Tuning a minibinder against a Mycobacteriales thioesterase

The target is a thioesterase from Mycobacteriales, possibly a single domain of a larger protein. The site is one face of a helix, together with the strands and loops beside it, and the binder is a helical minibinder of 64 residues. Every structure here is computed, and so is every verdict on binding; nothing is measured.

Target sequence: MTVVPVVRSAEPGRVVMSSPKWPGVHNHIGTFHAIAMCNIAEAAMGVLMEVTVQPSHQWIPKGMAVDYLAKAPSSLTATATIEPIDFGTISDGTDVVVTVSITDKNGNEVVNARITTWVRPKN

Starting binder: SEFDEGMREFIRLALTLTAKKEGNPDEEKIEKAFEEVVKEFEKEGFFSPAELFFYARQYFLLNN

The predicted pose of the binder on its target:
């Protein structure tokens, strides 16, 4: 069973990504829904960090905290954001937290995730 | 197999973004990585969005 994400917009600091059909959202096993939401959030964070982090720096994911706020319908939008970063101030390494808000078609938030990444200069 | 055009497009996006971030987007390298990554995913049959993105990214970084 395969989910096909569509990137609606991607710019430094903000990415909007849609999951047009999520086959497992009508399944109330719970585990499938939670894992599926985490995967959407991780993918949105990945796209965000690749369009945001400058070539002089590298990043890796470090951790994630997730709140499951409402039942997720089959059609979802993930919006990943971070605060503006001045990479010139990062000479060792620092945590950069990505917020991913997953919403239904009416804009109601069903998941809020905070993904911590570690950003440092390339060698 | 349900490995359709949408998944191929997302993999290509992941590789293209990674190549651009590395400061030297080389279309030949992107296409070669794309062919290998799609080949791997076609063998497995099921994937999450995170798996598609992060596998493609890791593959490109390790080979370029």
């Amino acid at each position: 069973m395969t989910v096909v994400p569509v990137v609606r917009s991607a710019e430094p600091g903000r990415v909007v990504m849609s999951s047009p059909k999520w086959p497992g959202v009508h399944n109330h096993i719970g585990t499938f829904h939670a894992i599926a939401m985490c995967n959407i959030a991780e993918a949105a964070m990945g796209v965000l960090m690749e369009v945001t982090v400058q070539p002089s720096h590298q990043w890796i994911p470090k951790g994630m905290a997730v709140d499951y706020l409402a039942k997720a319908p089959s059609s979802l939008t993930a919006t990943a954001t971070i605060e503006p970063i001045d990479f010139g101030t990062i000479s060792d390494g620092t945590d950069v937290v990505v917020t991913v808000s997953i919403t239904d078609k009416n804009g109601n938030e069903v998941v809020n995730a905070r993904i911590t990444t570690w950003v440092r200069p390339k060698n | 197999s349900e490995f359709d055009e949408g998944m191929r497009e997302f993999i290509r996006l992941a590789l293209t973004l990674t190549a651009k971030k590395e400061g030297n987007p080389d279309e030949e390298k992107i296409e070669k990585a794309f062919e290998e990554v799609v080949k791997e995913f076609e063998k497995e049959g099921f994937f999450s969005p995170a798996e598609l993105f992060f596998y493609a990214r890791q593959y490109f970084l390790l080979n370029n």

In the starting model, the binder's first and third helices do most of the touching. Its F10, L17, F53 and F54 cover the target helix, its T18, K21 and R57 gather around target E50, and its E22 and S48 reach target K122 and N39. Each step mutates the template, meaning the best design so far, and is compared with it. Mutations always refer to the binder.

Step 1 is F46Q+R57Q, and predicted affinity falls sharply. In the template, loop residue F46 rests on target M1, while R57 in the third helix forms a salt bridge with target E50, lies against target W59 and hydrogen bonds to its backbone. The variant cannot be placed reliably. Glutamine lacks arginine's charge and reach, which makes R57Q the likelier culprit, though the pair isn't separated.

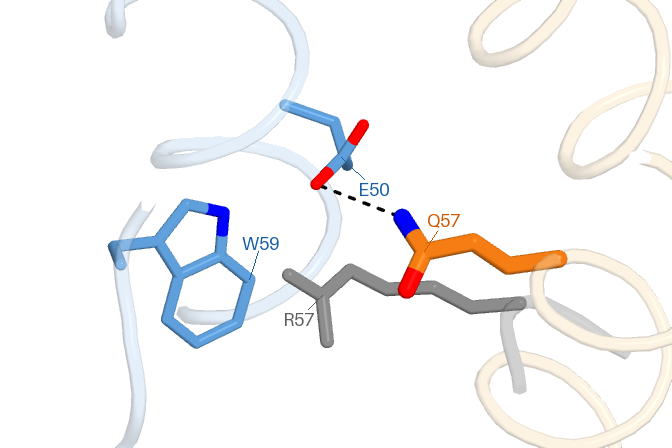
R57Q beside target E50 and W59, with the old side chain gray, the new one orange and target residues blue. Throughout, dashed lines are the polar contacts of just the one model drawn; the text counts only contacts that most of the models share.

With K21F+S48T+F53Y, step 2, computed binding goes far down. K21, on the first helix, normally lies along target E50 and V53 and hydrogen bonds to the backbone of target H57, which a phenylalanine ring cannot do. Tyrosine adds a hydroxyl where F53 meets target G46, V47 and E50, and threonine adds a methyl where S48 bonds to target N39. No dependable complex emerges to apportion the blame.

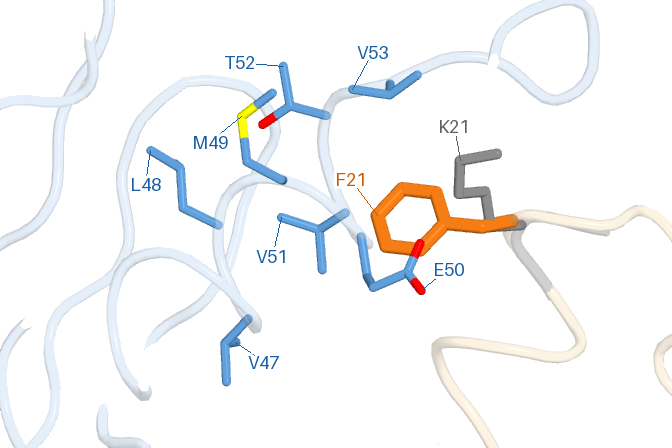
K21F, overlaid on the template's pose, near target E50, V51 and V53.

Step 3, D4S+L17M, gives a poorer predicted binder. L17, in the first helix, sits against target V47 and V51; methionine keeps V47 but trades V51 for E50. The binder shifts, and although K21 gains a salt bridge to target E50, M7 and L13 lose their hold on target T2 and V7. Leucine may simply fit the valines better. Position 4 only grazes the target either way.

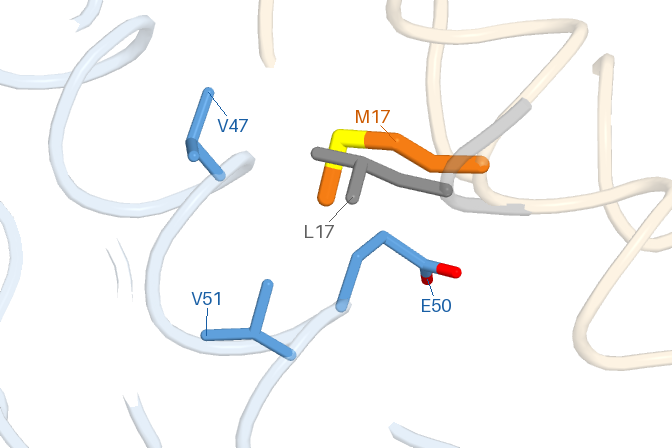
L17M among target V47, E50 and V51.

F47H+P49D, step 4, ranks far lower. Loop residue F47 just brushes target T2, but P49, at the start of the third helix, nestles against target V3, P5 and W22. Aspartate would bring a charge into that greasy corner, a plausible cause, although the variant yields no trustworthy arrangement to inspect.

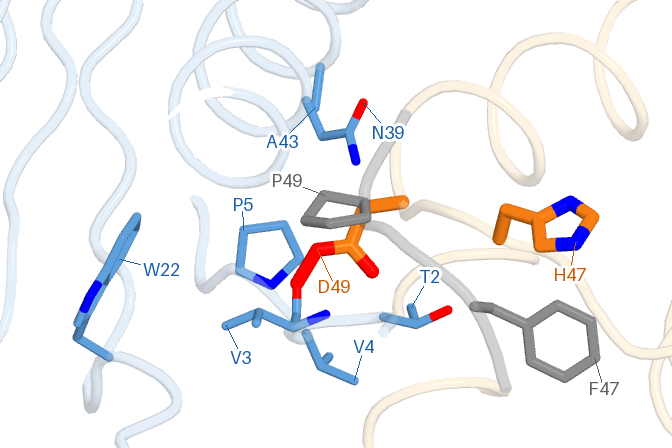
P49D and F47H, with target T2, V3, P5 and W22 among the residues drawn.

Predicted affinity falls in step 5, F3I+G6K+F46L. Near the binder's N-terminus, I3 newly touches target W22 and K6 settles against target V4, while L46 keeps the contact with target M1. The third helix meanwhile gives ground: P49, A50 and F54 lose target W22, N39 and G46 respectively. Gains at the rim apparently don't repay losses nearer the center.

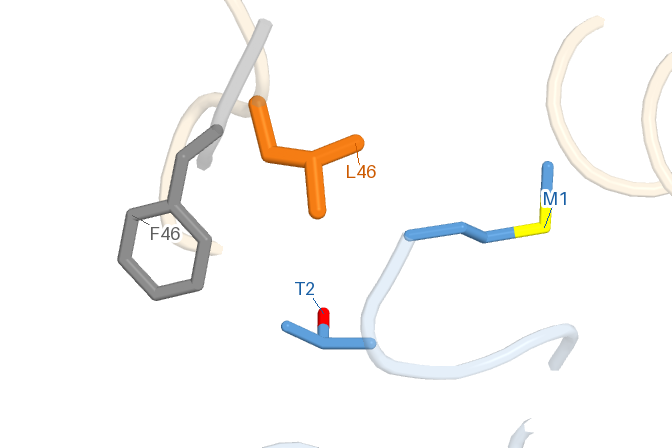
F46L beside target M1 and T2, with the template overlaid on the variant's pose.

Step 6, L13F+E22Q, is a much poorer predicted binder. Both sites are on the first helix. The larger F13 keeps target V7 and adds V47, but neutral Q22 loses the salt bridge to target K122. K21 also rearranges, leaving the backbone of target H57 for that of V53 and pairing with E50. Either the lost charge pair or the extra bulk could be responsible.

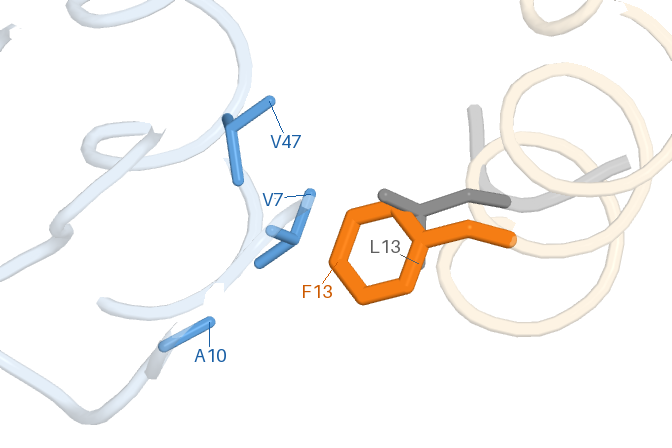
L13F with target V7, A10 and V47.

For T18H+F53H, step 7, computed binding goes down steeply. T18, on the first helix, donates a hydrogen bond to target E50, and histidine is probably too bulky to copy that geometry. F53 lies over target G46 and V47, where a more polar ring should be less comfortable. Both readings are inferences, since the model finds no convincing placement.

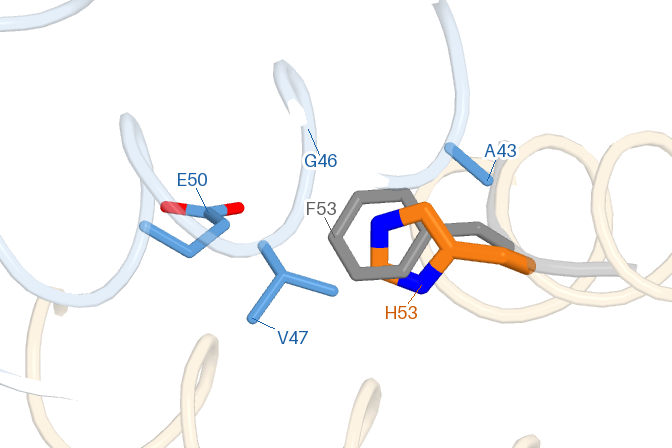
F53H, overlaid on the template's pose, near target A43, G46, V47 and E50.

Step 8 brings F10L+L17I+E22R, and predicted affinity falls a long way. All lie along the first helix. Leucine shrinks the side chain that spans target P5, M17 and V47, isoleucine reshapes the one against target V47 and V51, and arginine faces target K122 with a like charge. Any of these could hurt, and the resulting complex is too uncertain to read.

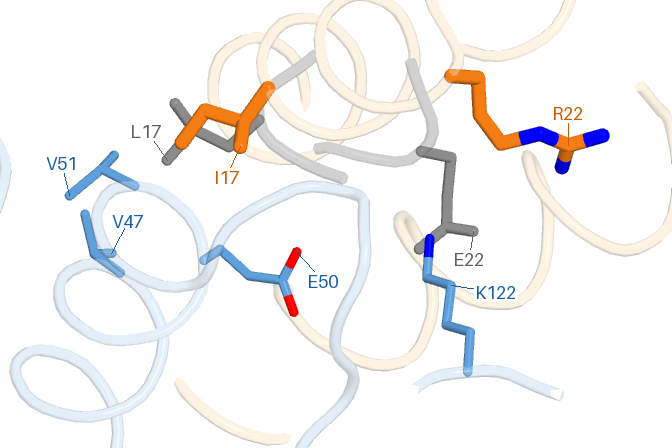
L17I and E22R with target V47, E50, V51 and K122.

A33L+Q58G, step 9, ranks higher and becomes the template. Neither position, in the second and third helices respectively, touches the target consistently before or after. Elsewhere, A50 moves from target N39 to E42, and L17 loses target V47. These contacts don't explain the gain; an effect on how the binder's own helices sit is possible.

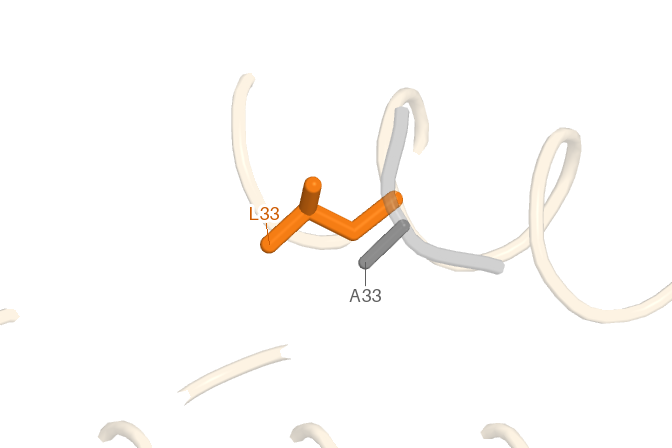
A33L, with no target residue near enough to draw.

In step 10, F47H+N64Q, computed binding goes up, and both mutations are carried forward. H47 gives up phenylalanine's faint contact with target T2 and V3, and the C-terminal residue stays clear of the target. R57 lies more closely against target E50 while L17 and T18 ease away from it, so there is no obvious cause. Histidine is evidently acceptable at 47 here, which points toward P49D as the trouble in step 4.

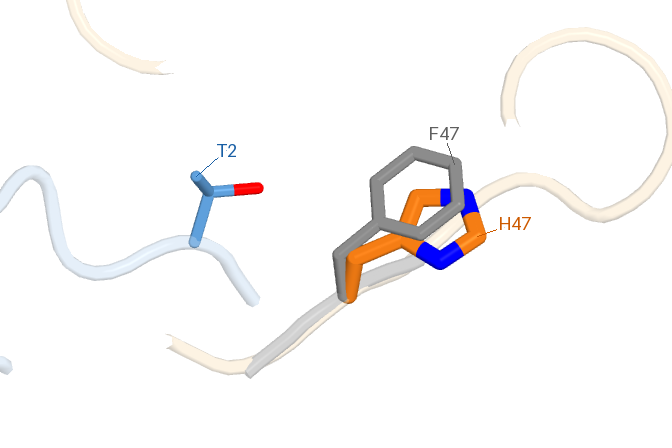
F47H near target T2.

Step 11, M7E+E22Q, ranks far below the template. M7, early in the first helix, leans on target T2, whereas glutamate makes no lasting contact. Q22 still hydrogen bonds to target K122 but cannot form a salt bridge, and P49 picks up target P23. E22Q has now appeared in two large drops, suggesting that the charge matters, though M7E may contribute.

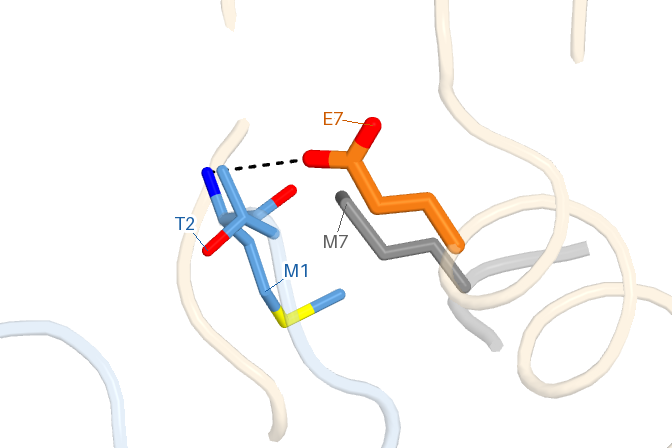
M7E near target M1 and T2.

K21R+H47F, step 12, is a poorer predicted binder. On paper arginine looks good: it keeps lysine's contacts and adds a salt bridge to target E50 and a hydrogen bond to the backbone of target V53, while staying near the positive target K122. The restored F47 has no regular partner. The contacts don't account for the decline, which could come from either arginine or undoing F47H.

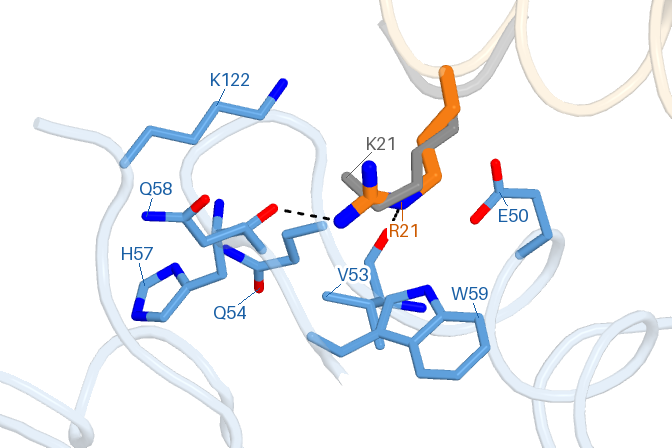
K21R with target E50, V53, H57 and K122 among its neighbors.

Predicted affinity falls heavily with L13F+K21I+P49R in step 13. Phenylalanine again enlarges the residue against target V7, isoleucine cannot hydrogen bond to the backbone of target H57, and arginine puts a long, charged side chain where proline fits against target V3 and P5. No credible binding mode remains, so each is only a suspect.

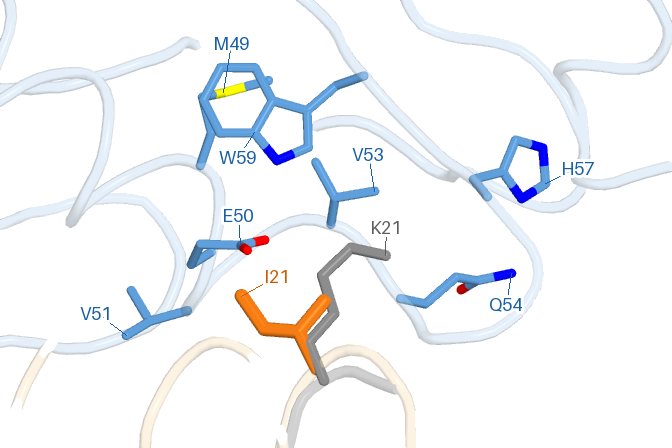
K21I, overlaid on the template's pose, near target E50, V53 and H57.

Step 14 is K21F+F54L, and computed binding goes down by a wide margin. Position 21 again loses its amine. F54, in the third helix, spreads across target E42, M45, G46 and W59; glycine leaves room there for a broad ring, which leucine would probably underfill. The model cannot settle on a placement, and neither mutation is isolated.

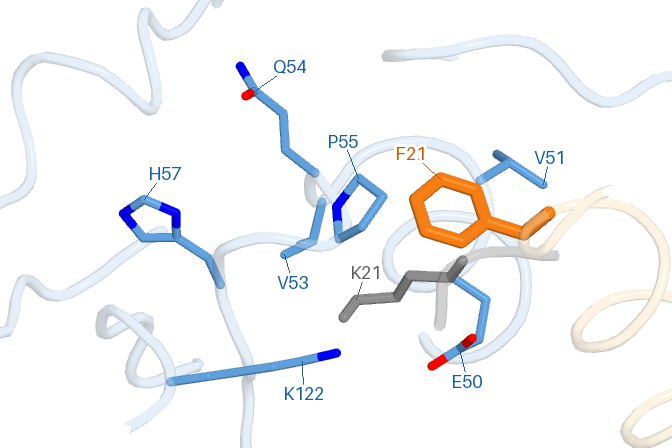
K21F near target E50, V53, H57 and K122.

K21M+E22Q, step 15, ranks much lower. Methionine preserves lysine's contact with target E50 and V53, and its backbone hydrogen bonds to target K122, but the bond to target H57 is gone. Q22 now only skims target K122. Removing the like-charge encounter between binder K21 and target K122 doesn't rescue the design, nor do new contacts from L17 to target E50 and F46 to target W22. The original polar pairings seem to be worth more.

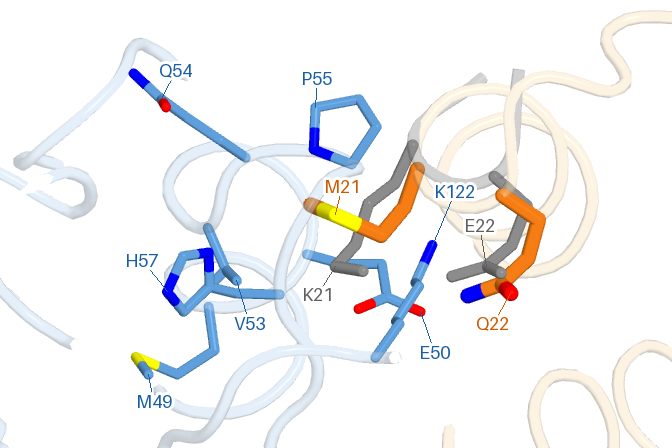
K21M and E22Q with target E50, V53, H57 and K122.

Step 16, T18N+R57V, makes a far poorer predicted binder. Both positions serve target E50. Asparagine changes the geometry of the hydrogen bond donor at 18, and valine can supply neither arginine's salt bridge nor its bond to the backbone of target W59. As in step 1, a variant lacking R57 has no well-defined position on the target, which strengthens the case for arginine without proving it.

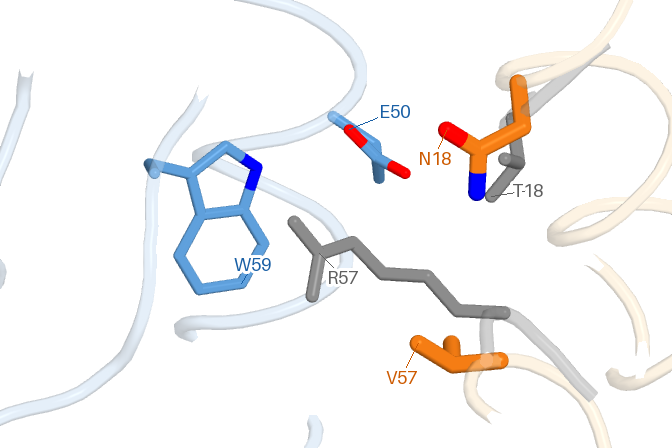
R57V and T18N, overlaid on the template's pose, beside target E50 and W59.

With M7Q+P25A+F41L, step 17, predicted affinity rises, and this becomes the template. Q7 rests against target V4 where methionine touched T2. Position 25, in a loop, and position 41, in the second helix, stay off the interface. Neutral glutamine finds a contact that glutamate did not in step 11, but the gain could equally come from changes within the binder's fold.

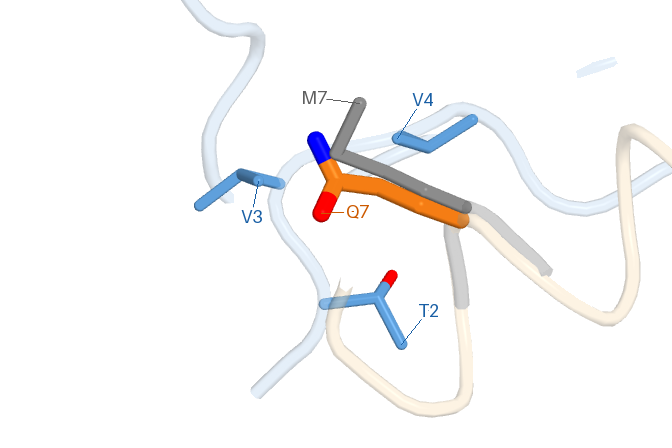
M7Q with target T2, V3 and V4.

Step 18, E28K+S48T, leaves computed binding about level, so the template stays. The charge reversal at 28 is on the second helix, away from the target, and threonine keeps serine's hydrogen bond to target N39. That tolerance suggests K21F or F53Y, more than S48T, caused the drop in step 2.

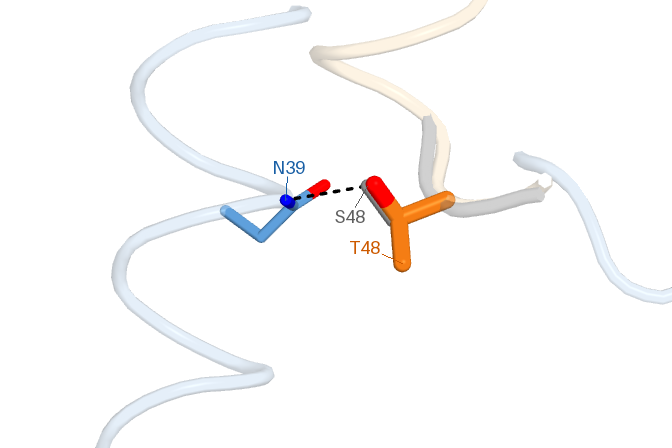
S48T beside target N39.

The best design overall is the one from step 17, carrying M7Q+P25A+A33L+F41L+F47H+Q58G+N64Q. It ranks far above the start, and its interface is predicted with confidence. Of its mutated positions only Q7 steadily touches the target, so the improvement comes with the central contacts essentially preserved.

Final binder: SEFDEGQREFIRLALTLTAKKEGNADEEKIEKLFEEVVKELEKEGFHSPAELFFYARGYFLLNQ

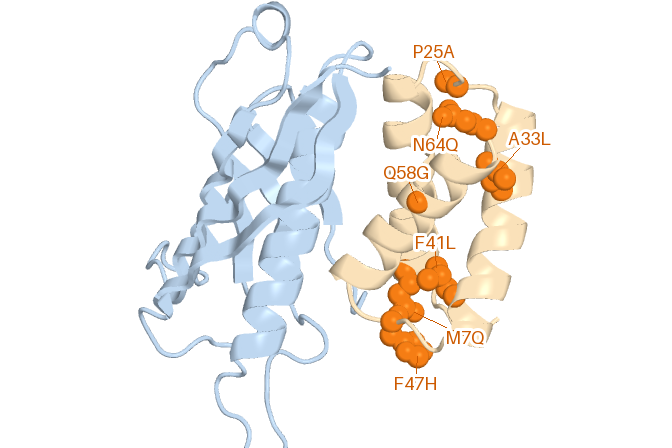
The final complex, with the target pale blue, the binder pale orange and side chains that differ from the start as orange spheres.

So what does this target want? Mutations always came in groups, so preferences at single positions are inferred, but the predictions favor a hydrophobic core with polar contacts around it. The core is phenylalanine at binder positions 10, 53 and 54, covering target P5, M45, G46, V47 and W59, with leucine at 13 and 17 against target V7, V47 and V51, and compact proline at 49 against target P5.

On the polar side, they favor arginine at 57 for target E50 and the W59 backbone, threonine at 18 for E50, lysine at 21 for the target H57 backbone, and glutamate at 22 opposite target K122. Serine or threonine at 48 serves target N39, and neutral glutamine at 7 suits the edge by target V4.

The predictions argue against a charge at 49, nonpolar residues at 21, removing the charge at 22 or 57, more polar rings at 53, smaller side chains at 10 or 54, and extra bulk at 13. They also warn against trusting an added contact by itself, since several variants gain one and still rank lower. Keep the core, and explore the rim and the positions away from the target.